Client: Which surface of the target does this nanobody cover?

Consultant: A largely hydrophobic patch on a bacterial DUF5678 domain-containing protein, made up of a strand edge, a helix and the C-terminal tail. All structures and outcomes here are computed, and none of these binders has been made or assayed.

Client: The target sequence is: MKLEEAKKLYPNEWIAFRIDEDGDNPEGEVLLHDKDRREFGKRLAESHIVDVYVFYSGSIPEGYAIMF

The starting nanobody is: QVQLQESGGGLVQAGGSLRLSCTTSGRTDGINPVSWFRQAPGEEREFVGAINLINGYTDYADSVKGRFTISRDNAKNTFYLQMNSLKTEDTAVYYCAALRLVSSDTDLYKLYWGQGTQVTVSS

Predicted structure:
Amino acid sequence: MKLEEAKKLYPNEWIAFRIDEDGDNPEGEVLLHDKDRREFGKRLAESHIVDVYVFYSGSIPEGYAIMF
Amino acid sequence: QVQLQESGGGLVQAGGSLRLSCTTSGRTDGINPVSWFRQAPGEEREFVGAINLINGYTDYADSVKGRFTISRDNAKNTFYLQMNSLKTEDTAVYYCAALRLVSSDTDLYKLYWGQGTQVTVSS
């Protein structure tokens, strides 16, 4: 699944994504997704996933965006 | 890469205090936030608290709120977890974690973990 497809599939969610191939719209896999920032952080910590990328698929202020 | 190294763990009596350190090195530009987690024996890893490095806002788990404080040194490469009024339930391996912005075009962050430091609270 492409990164941009993941954003459309899970709108306004926190996403943990493994990138298989570099690029502008990299191919990869959604490992976790959640609407709730606190629950997302909890599930991510519980999963012990070490090689993962994180993003929010919606709009939020950048300086506030990533708090577990 | 980002390297995270925890230190300051040890044995402490209940009611005591301990300060943990998390030192960041490597490519530290774009790190935000820095977080603390802990894992007790037989339990899942749980959130302890986090600091937003742009605005200084902190957030804590209910179980530690009022007892634990996260701060940052002036050099901005070391983060502290001040743990006061320690309880036996606080016994765990403590981990720091960080997110680093790796692509501003996609607002993509990479997650890094430290190796952990043991805290043991005896009665």
């Amino acid at each position: 699944m492409k990164l941009e497809e993941a954003k459309k599939l899970y709108p306004n969610e926190w996403i943990a994504f493994r990138i298989d191939e570099d690029g502008d719209n990299p191919e990869g896999e959604v490992l976790l997704h959640d609407k709730d920032r606190r629950e997302f952080g909890k599930r991510l910590a519980e999963s012990h996933i070490v090689d993962v990328y994180v993003f929010y698929s919606g709009s939020i202020p950048e300086g506030y965006a990533i708090m577990f | 890469q980002v390297q995270l190294q925890e230190s300051g763990g040890g044995l402490v009596q209940a009611g005591g205090s301990l300060r943990l350190s998390c030192t960041t090195s490597g490519r530290t530009d774009g790190i935000n936030p820095v977080s603390w987690f802990r894992q007790a024996p037989g339990e899942e890893r749980e959130f302890v608290g986090a600091i937003n490095l742009i605005n200084g806002y902190t957030d804590y788990a209910d179980s530690v709120k009022g007892r634990f404080t996260i701060s940052r040194d002036n050099a901005k490469n070391t983060f502290y977890l001040q743990m006061n009024s320690l309880k036996t339930e606080d016994t765990a391996v403590y981990y720091c974690a960080a997110l680093r912005l790796v692509s501003s075009d996609t607002d993509l962050y990479k997650l890094y973990w430290g190796q952990g430091t043991q805290v043991t609270v005896s009665s």

How do they meet?

Consultant: Numbering runs sequentially along each chain, without an antibody scheme. In the binder's CDR3 loop, Tyr109 and Leu111 form backbone hydrogen bonds with target Val54 and Val52. CDR1 and CDR2 meet the tail around Met67, while framework residues cover the helix at Ala45.

Client: Binder Leu108 rests on target Tyr53 and Phe55. What does Leu108 to Trp do?

Consultant: It is predicted to be severely damaging. No reliable pose emerges, so I can only infer that the indole is too bulky here. The starting design remains the running best.

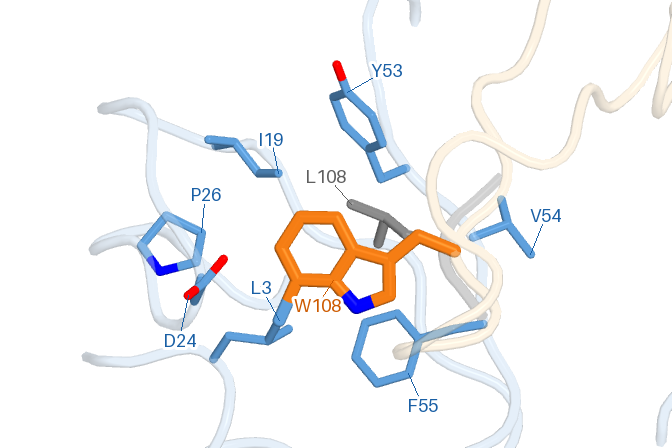
Leu108 to Trp, with the old side chain gray, the new one orange, and target residues including Tyr53 and Phe55 blue. Only one of the repeated predictions is pictured each time, with dashes for its possible hydrogen bonds; the text counts only contacts that most of the models share.

Client: What about Ser103 to Asn with Thr106 to Ile? The serine has no stable contact, and the threonine grazes target Leu3, Lys7 and Phe55.

Consultant: Predicted affinity is much higher, and this mutant becomes the running best. Asn103 brushes target Gly23, and Ile106 settles against target Pro26. A hydrophobic side chain plausibly suits the proline ring, but the two mutations' effects cannot be separated.

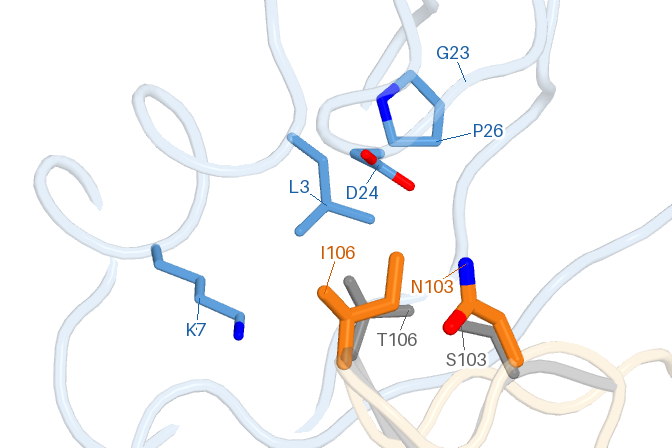
Thr106 to Ile and Ser103 to Asn, with target Leu3, Lys7, Gly23, Asp24 and Pro26.

Client: Next come Asn52 to Met, Leu99 to Gln and Asp107 to Tyr. On the target, the asparagine contacts Ala65 and Met67, the leucine Val54, Ile66 and Phe68, and the aspartate skims Val54 and Phe55.

Consultant: This mutant is far inferior by the score and is dropped. It has no dependable pose. Burying a polar glutamine among hydrophobic residues could be costly, though either other mutation may contribute.

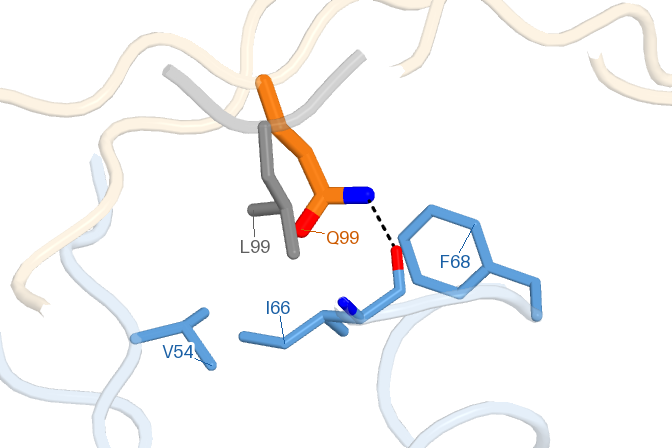
Leu99 to Gln, with target Val54, Ile66 and Phe68.

Client: And Pro33 to Ser? That CDR1 proline lies against target Ile66 and Met67.

Consultant: The mutation is predicted to be advantageous and is kept. Ser33 still touches Met67 and hydrogen bonds to the backbone of Ile66. Unlike proline, serine can donate hydrogen bonds, which probably suits the exposed tail. Elsewhere, binder Tyr57 reaches target Met67, and binder Asp59 gains a salt bridge to target Arg37.

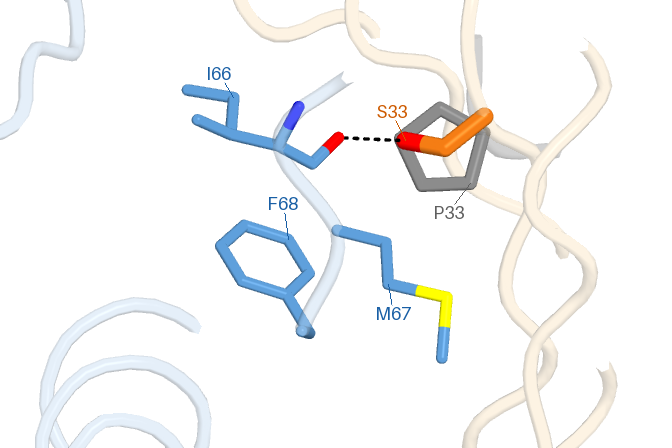
Pro33 to Ser, with target Ile66, Met67 and Phe68.

Client: Binder Ile54, in CDR2, touches target Ala65. How does Ile54 to Val fare?

Consultant: It is predicted to be tolerated, with essentially no change, so the running best stands. Valine keeps the contact, suggesting the extra methyl group adds little.

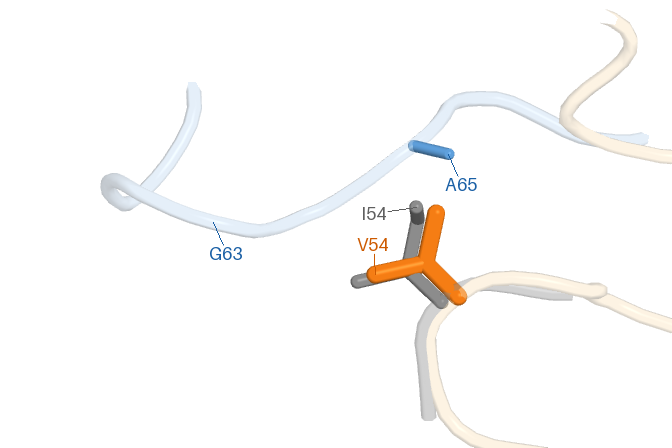
Ile54 to Val, with target Gly63 and Ala65.

Client: Suppose Ile54 to Val comes with Leu53 to Ser and Tyr109 to Trp. Leu53 has no lasting contact, while Tyr109 touches target Ile66 besides making its backbone bond.

Consultant: The combination is superior by the score, and all three carry forward. Trp109 keeps the backbone bond and spreads across target Val54, Phe55, Ile60, Tyr64 and Ile66. Ser53 makes no stable contact, and binder Val54 stays on Ala65. Binder Asn32 gains a hydrogen bond to the Ile66 backbone, though the salt bridge to target Arg37 goes. The larger ring may fill a hydrophobic hollow, but no mutant isolates it.

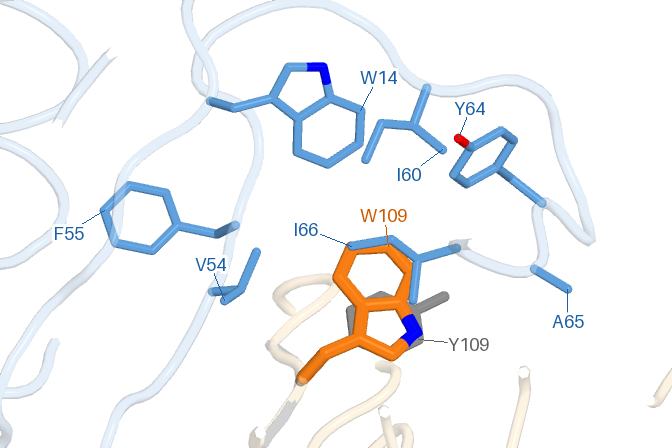
Tyr109 to Trp, with target Val54, Phe55, Ile60, Tyr64 and Ile66.

Client: Binder Leu99 now sits against target Ile66 and Phe68. What about Leu99 to Ile?

Consultant: Predicted affinity is much lower, so leucine stays. Isoleucine touches the same residues, yet binder Asn32 loses its hydrogen bond and binder Phe37 leaves target Phe68. Branching nearer the backbone may nudge the tail out of place.

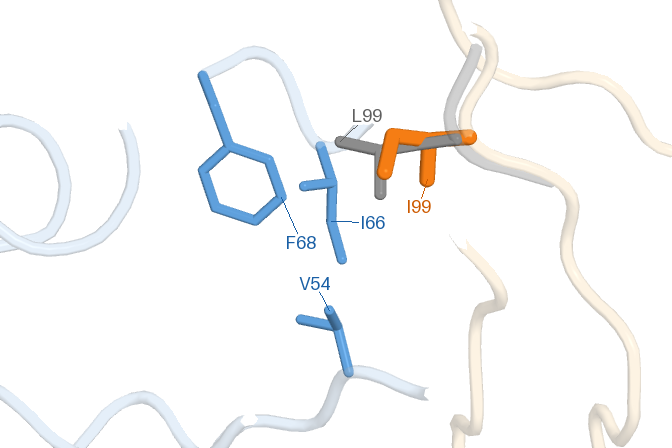
Leu99 to Ile, with target Val54, Ile66 and Phe68.

Client: Take Asn32 to Trp, Asn52 to Ile and Leu108 to Tyr. Currently Asn32 contacts target Ala65 and Ile66, Asn52 grazes Ala65 and Met67, and Leu108 meets Tyr53 and Phe55.

Consultant: Together they are predicted to be very damaging, and none is kept. Trp32 retains the bond to Ile66 but loses Ala65, Ile52 presses on Ala65 and Met67, and Tyr108 trades target Tyr53 for Leu3. Binder Ser33 leaves Met67 and Ile106 leaves Pro26, so the added bulk may displace neighbouring residues.

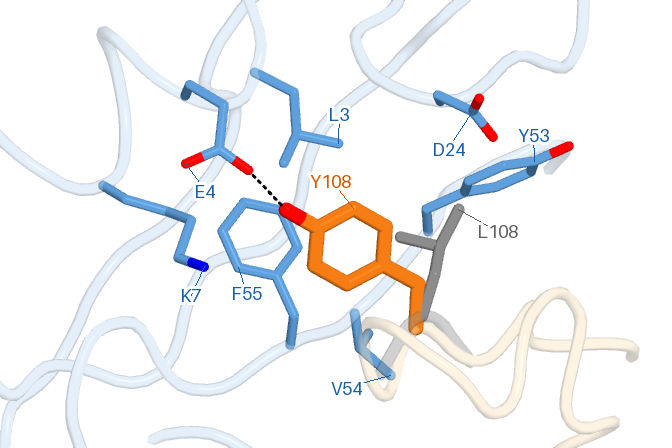
Leu108 to Tyr, with target Leu3, Tyr53 and Phe55.

Client: How about Ser33 to Leu with Lys110 to Val? The serine bonds to the target's tail, and the lysine lies on target Tyr53 and forms a salt bridge with Asp51.

Consultant: By the score this is far inferior, and the running best holds. No trustworthy pose results. Removing two polar interactions is a plausible cause, with each one's share unknown.

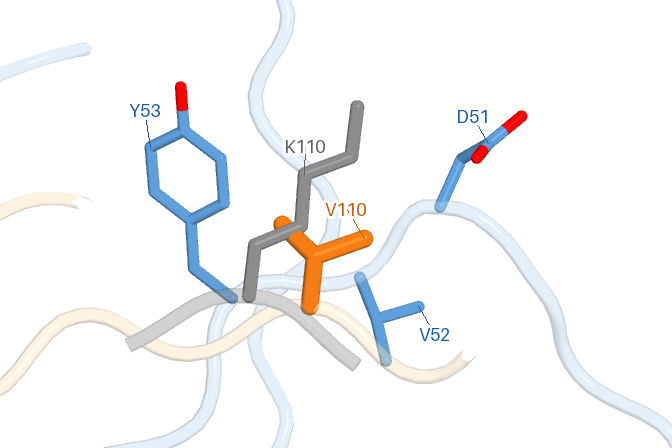
Lys110 to Val, with target Asp51, Val52 and Tyr53.

Client: And Ser33 to Val with Leu108 to Tyr, changing the residues on target Ile66 and Met67 and on target Tyr53 and Phe55?

Consultant: Predicted affinity is far lower, so both are discarded. Tyr108 keeps its aromatic partners and adds hydrogen bonds to target Glu4 and Lys7. However, Val33 only rests against Ile66, and both CDR1 bonds to that backbone vanish. The new contacts apparently cannot make up for a loosened tail.

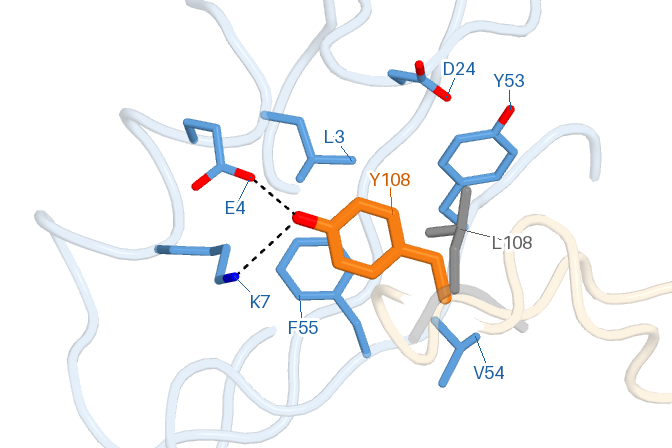
Leu108 to Tyr, with target Glu4, Lys7, Tyr53 and Phe55.

Client: Consider Asn52 to Leu, Asp107 to Gly and Trp109 to Phe. Asn52 skims the tail, Asp107 touches target Ile60, and Trp109 spans strand and tail.

Consultant: That mutant is inferior by the score and is set aside. Leu52 lies against target Ala65 and Met67, but Gly107 leaves Ile60, and Phe109 misses target Phe55, Ile60 and Tyr64. Reduced hydrophobic coverage or glycine's flexibility could explain it.

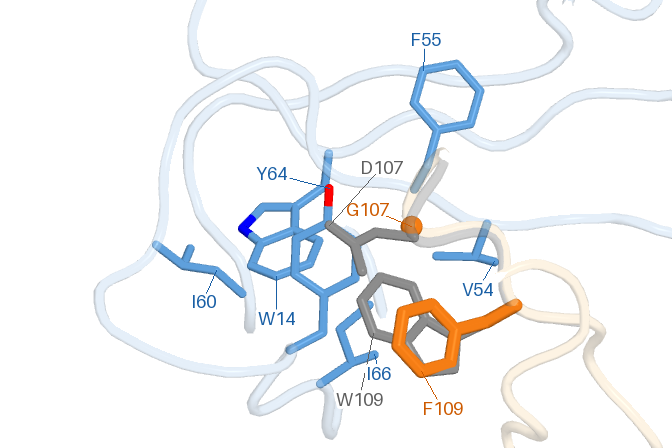
Trp109 to Phe and Asp107 to Gly, with target Phe55, Ile60 and Tyr64.

Client: What of Asn32 to Arg, Leu99 to Val and Ile106 to Tyr? The first two hold the tail around target Ile66, and the third touches target Pro26.

Consultant: The set is predicted to be strongly damaging and is not adopted. Tyr106 picks up target Leu3, Glu4, Asp24 and Asn25, and Val99 keeps leucine's partners. But Arg32 lacks the bond to Ile66, and binder Trp109 slips off target Phe55 and Tyr64. Gains at the rim seem not to offset losses at the centre.

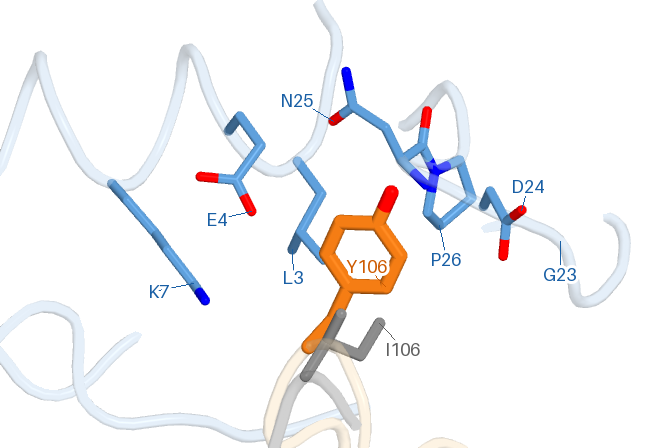
Ile106 to Tyr, with target Leu3, Glu4, Asp24, Asn25 and Pro26.

Client: What does Lys110 to Leu do alone, given the lysine's contacts with target Asp51 and Tyr53?

Consultant: Predicted affinity is lower, and lysine is retained. Leucine lies against target Val52 and Tyr53 but cannot pair with Asp51, which suggests the charge matters.

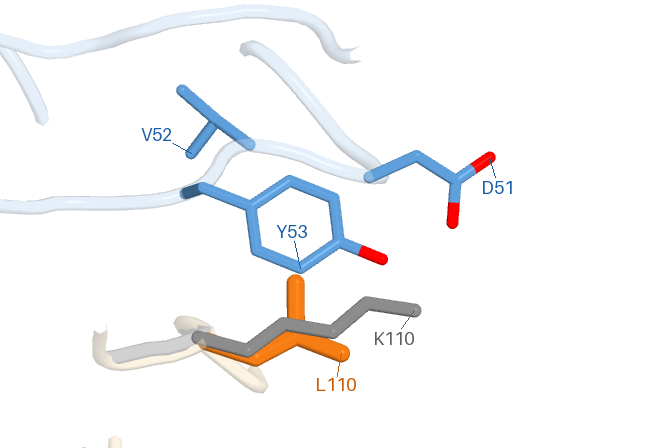
Lys110 to Leu, with target Asp51, Val52 and Tyr53.

Client: Binder Tyr57, in CDR2, leans on target Met67. And Tyr57 to His?

Consultant: The mutant is about level by the score, leaving the running best unchanged. Histidine only grazes Met67, so that contact probably contributes little.

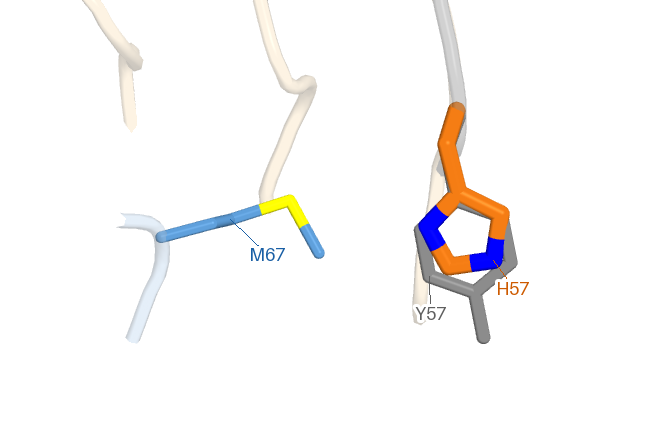
Tyr57 to His, with target Met67.

Client: How does Ser33 to Gln fare, where serine bonds to target Ile66 and touches Met67?

Consultant: It is predicted to be damaging, so serine stays. Glutamine touches Ile66 and bonds to the Met67 backbone instead, while binder Asn32 loses its bond and binder Ala50 leaves Met67. The longer side chain likely shifts the tail.

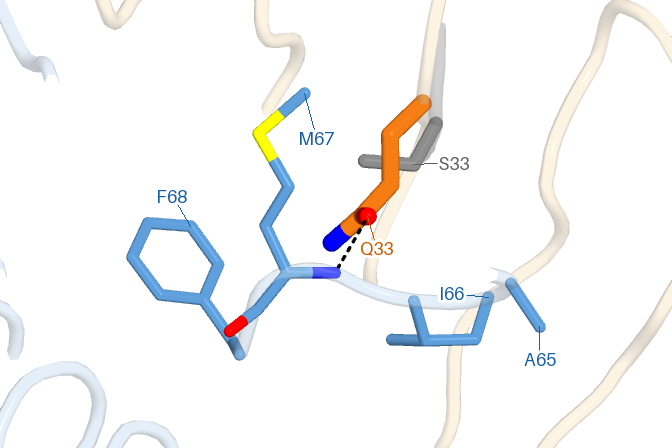
Ser33 to Gln, with target Ala65, Ile66, Met67 and Phe68.

Client: What about Asn32 to Val, binder Val54 to Ile and Trp109 to Val? They presently engage target Ala65 and Ile66, Ala65 alone, and the patch between strand and tail, respectively.

Consultant: Lower predicted affinity rules this mutant out. Val32 scarcely reaches Ile66, and Ile54 has no stable contact. Val109 keeps the backbone bond but covers only target Val54 and Ile66. Lost hydrogen bonding at 32 and reduced burial may both count.

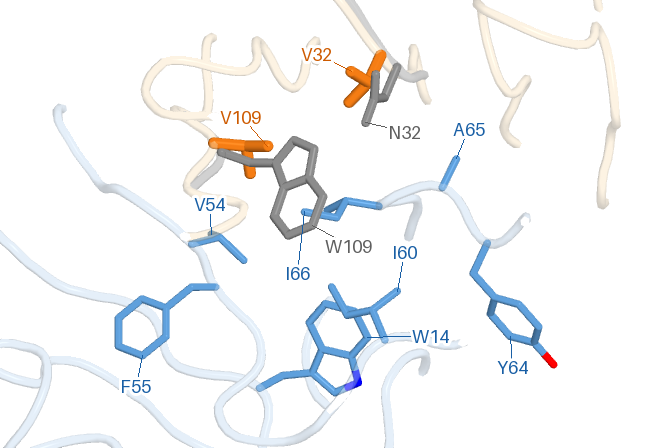
Trp109 to Val and Asn32 to Val, with target Val54, Phe55, Tyr64, Ala65 and Ile66.

Client: Which design is best overall?

Consultant: The one carrying Pro33 to Ser, Leu53 to Ser, Ile54 to Val, Ser103 to Asn, Thr106 to Ile and Tyr109 to Trp. Its predicted affinity is much higher than the starting design's, and its interface is modelled with confidence.

Its sequence is: QVQLQESGGGLVQAGGSLRLSCTTSGRTDGINSVSWFRQAPGEEREFVGAINSVNGYTDYADSVKGRFTISRDNAKNTFYLQMNSLKTEDTAVYYCAALRLVNSDIDLWKLYWGQGTQVTVSS

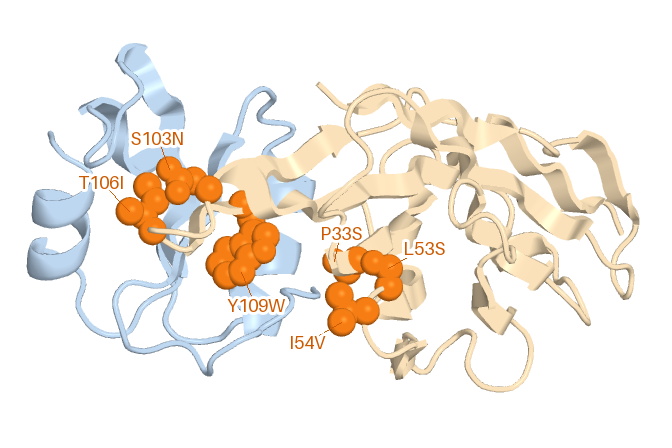
The final complex, with the target pale blue, the binder pale orange and side chains that differ from the start as orange spheres.

Client: So what does this target want from a binder?

Consultant: The predictions favor backbone pairing with the target's strand through binder positions 109 and 111, with lysine at 110 facing target Asp51. They prefer leucine to isoleucine at 99, beside target Ile66 and Phe68, and leucine to tryptophan at 108. Along the tail, they favor small polar side chains that bond to its backbone: serine at 33 and probably asparagine at 32. Tryptophan at 109 and isoleucine at 106 appear to supply useful hydrophobic cover, though that evidence comes from combined mutations. Binder positions 54 and 57 tolerate the modest changes tried.

The predictions argue against large aromatics at 108, hydrophobic or long side chains at 33, removing the charge at 110, and gaining rim contacts at the expense of the hold on the tail.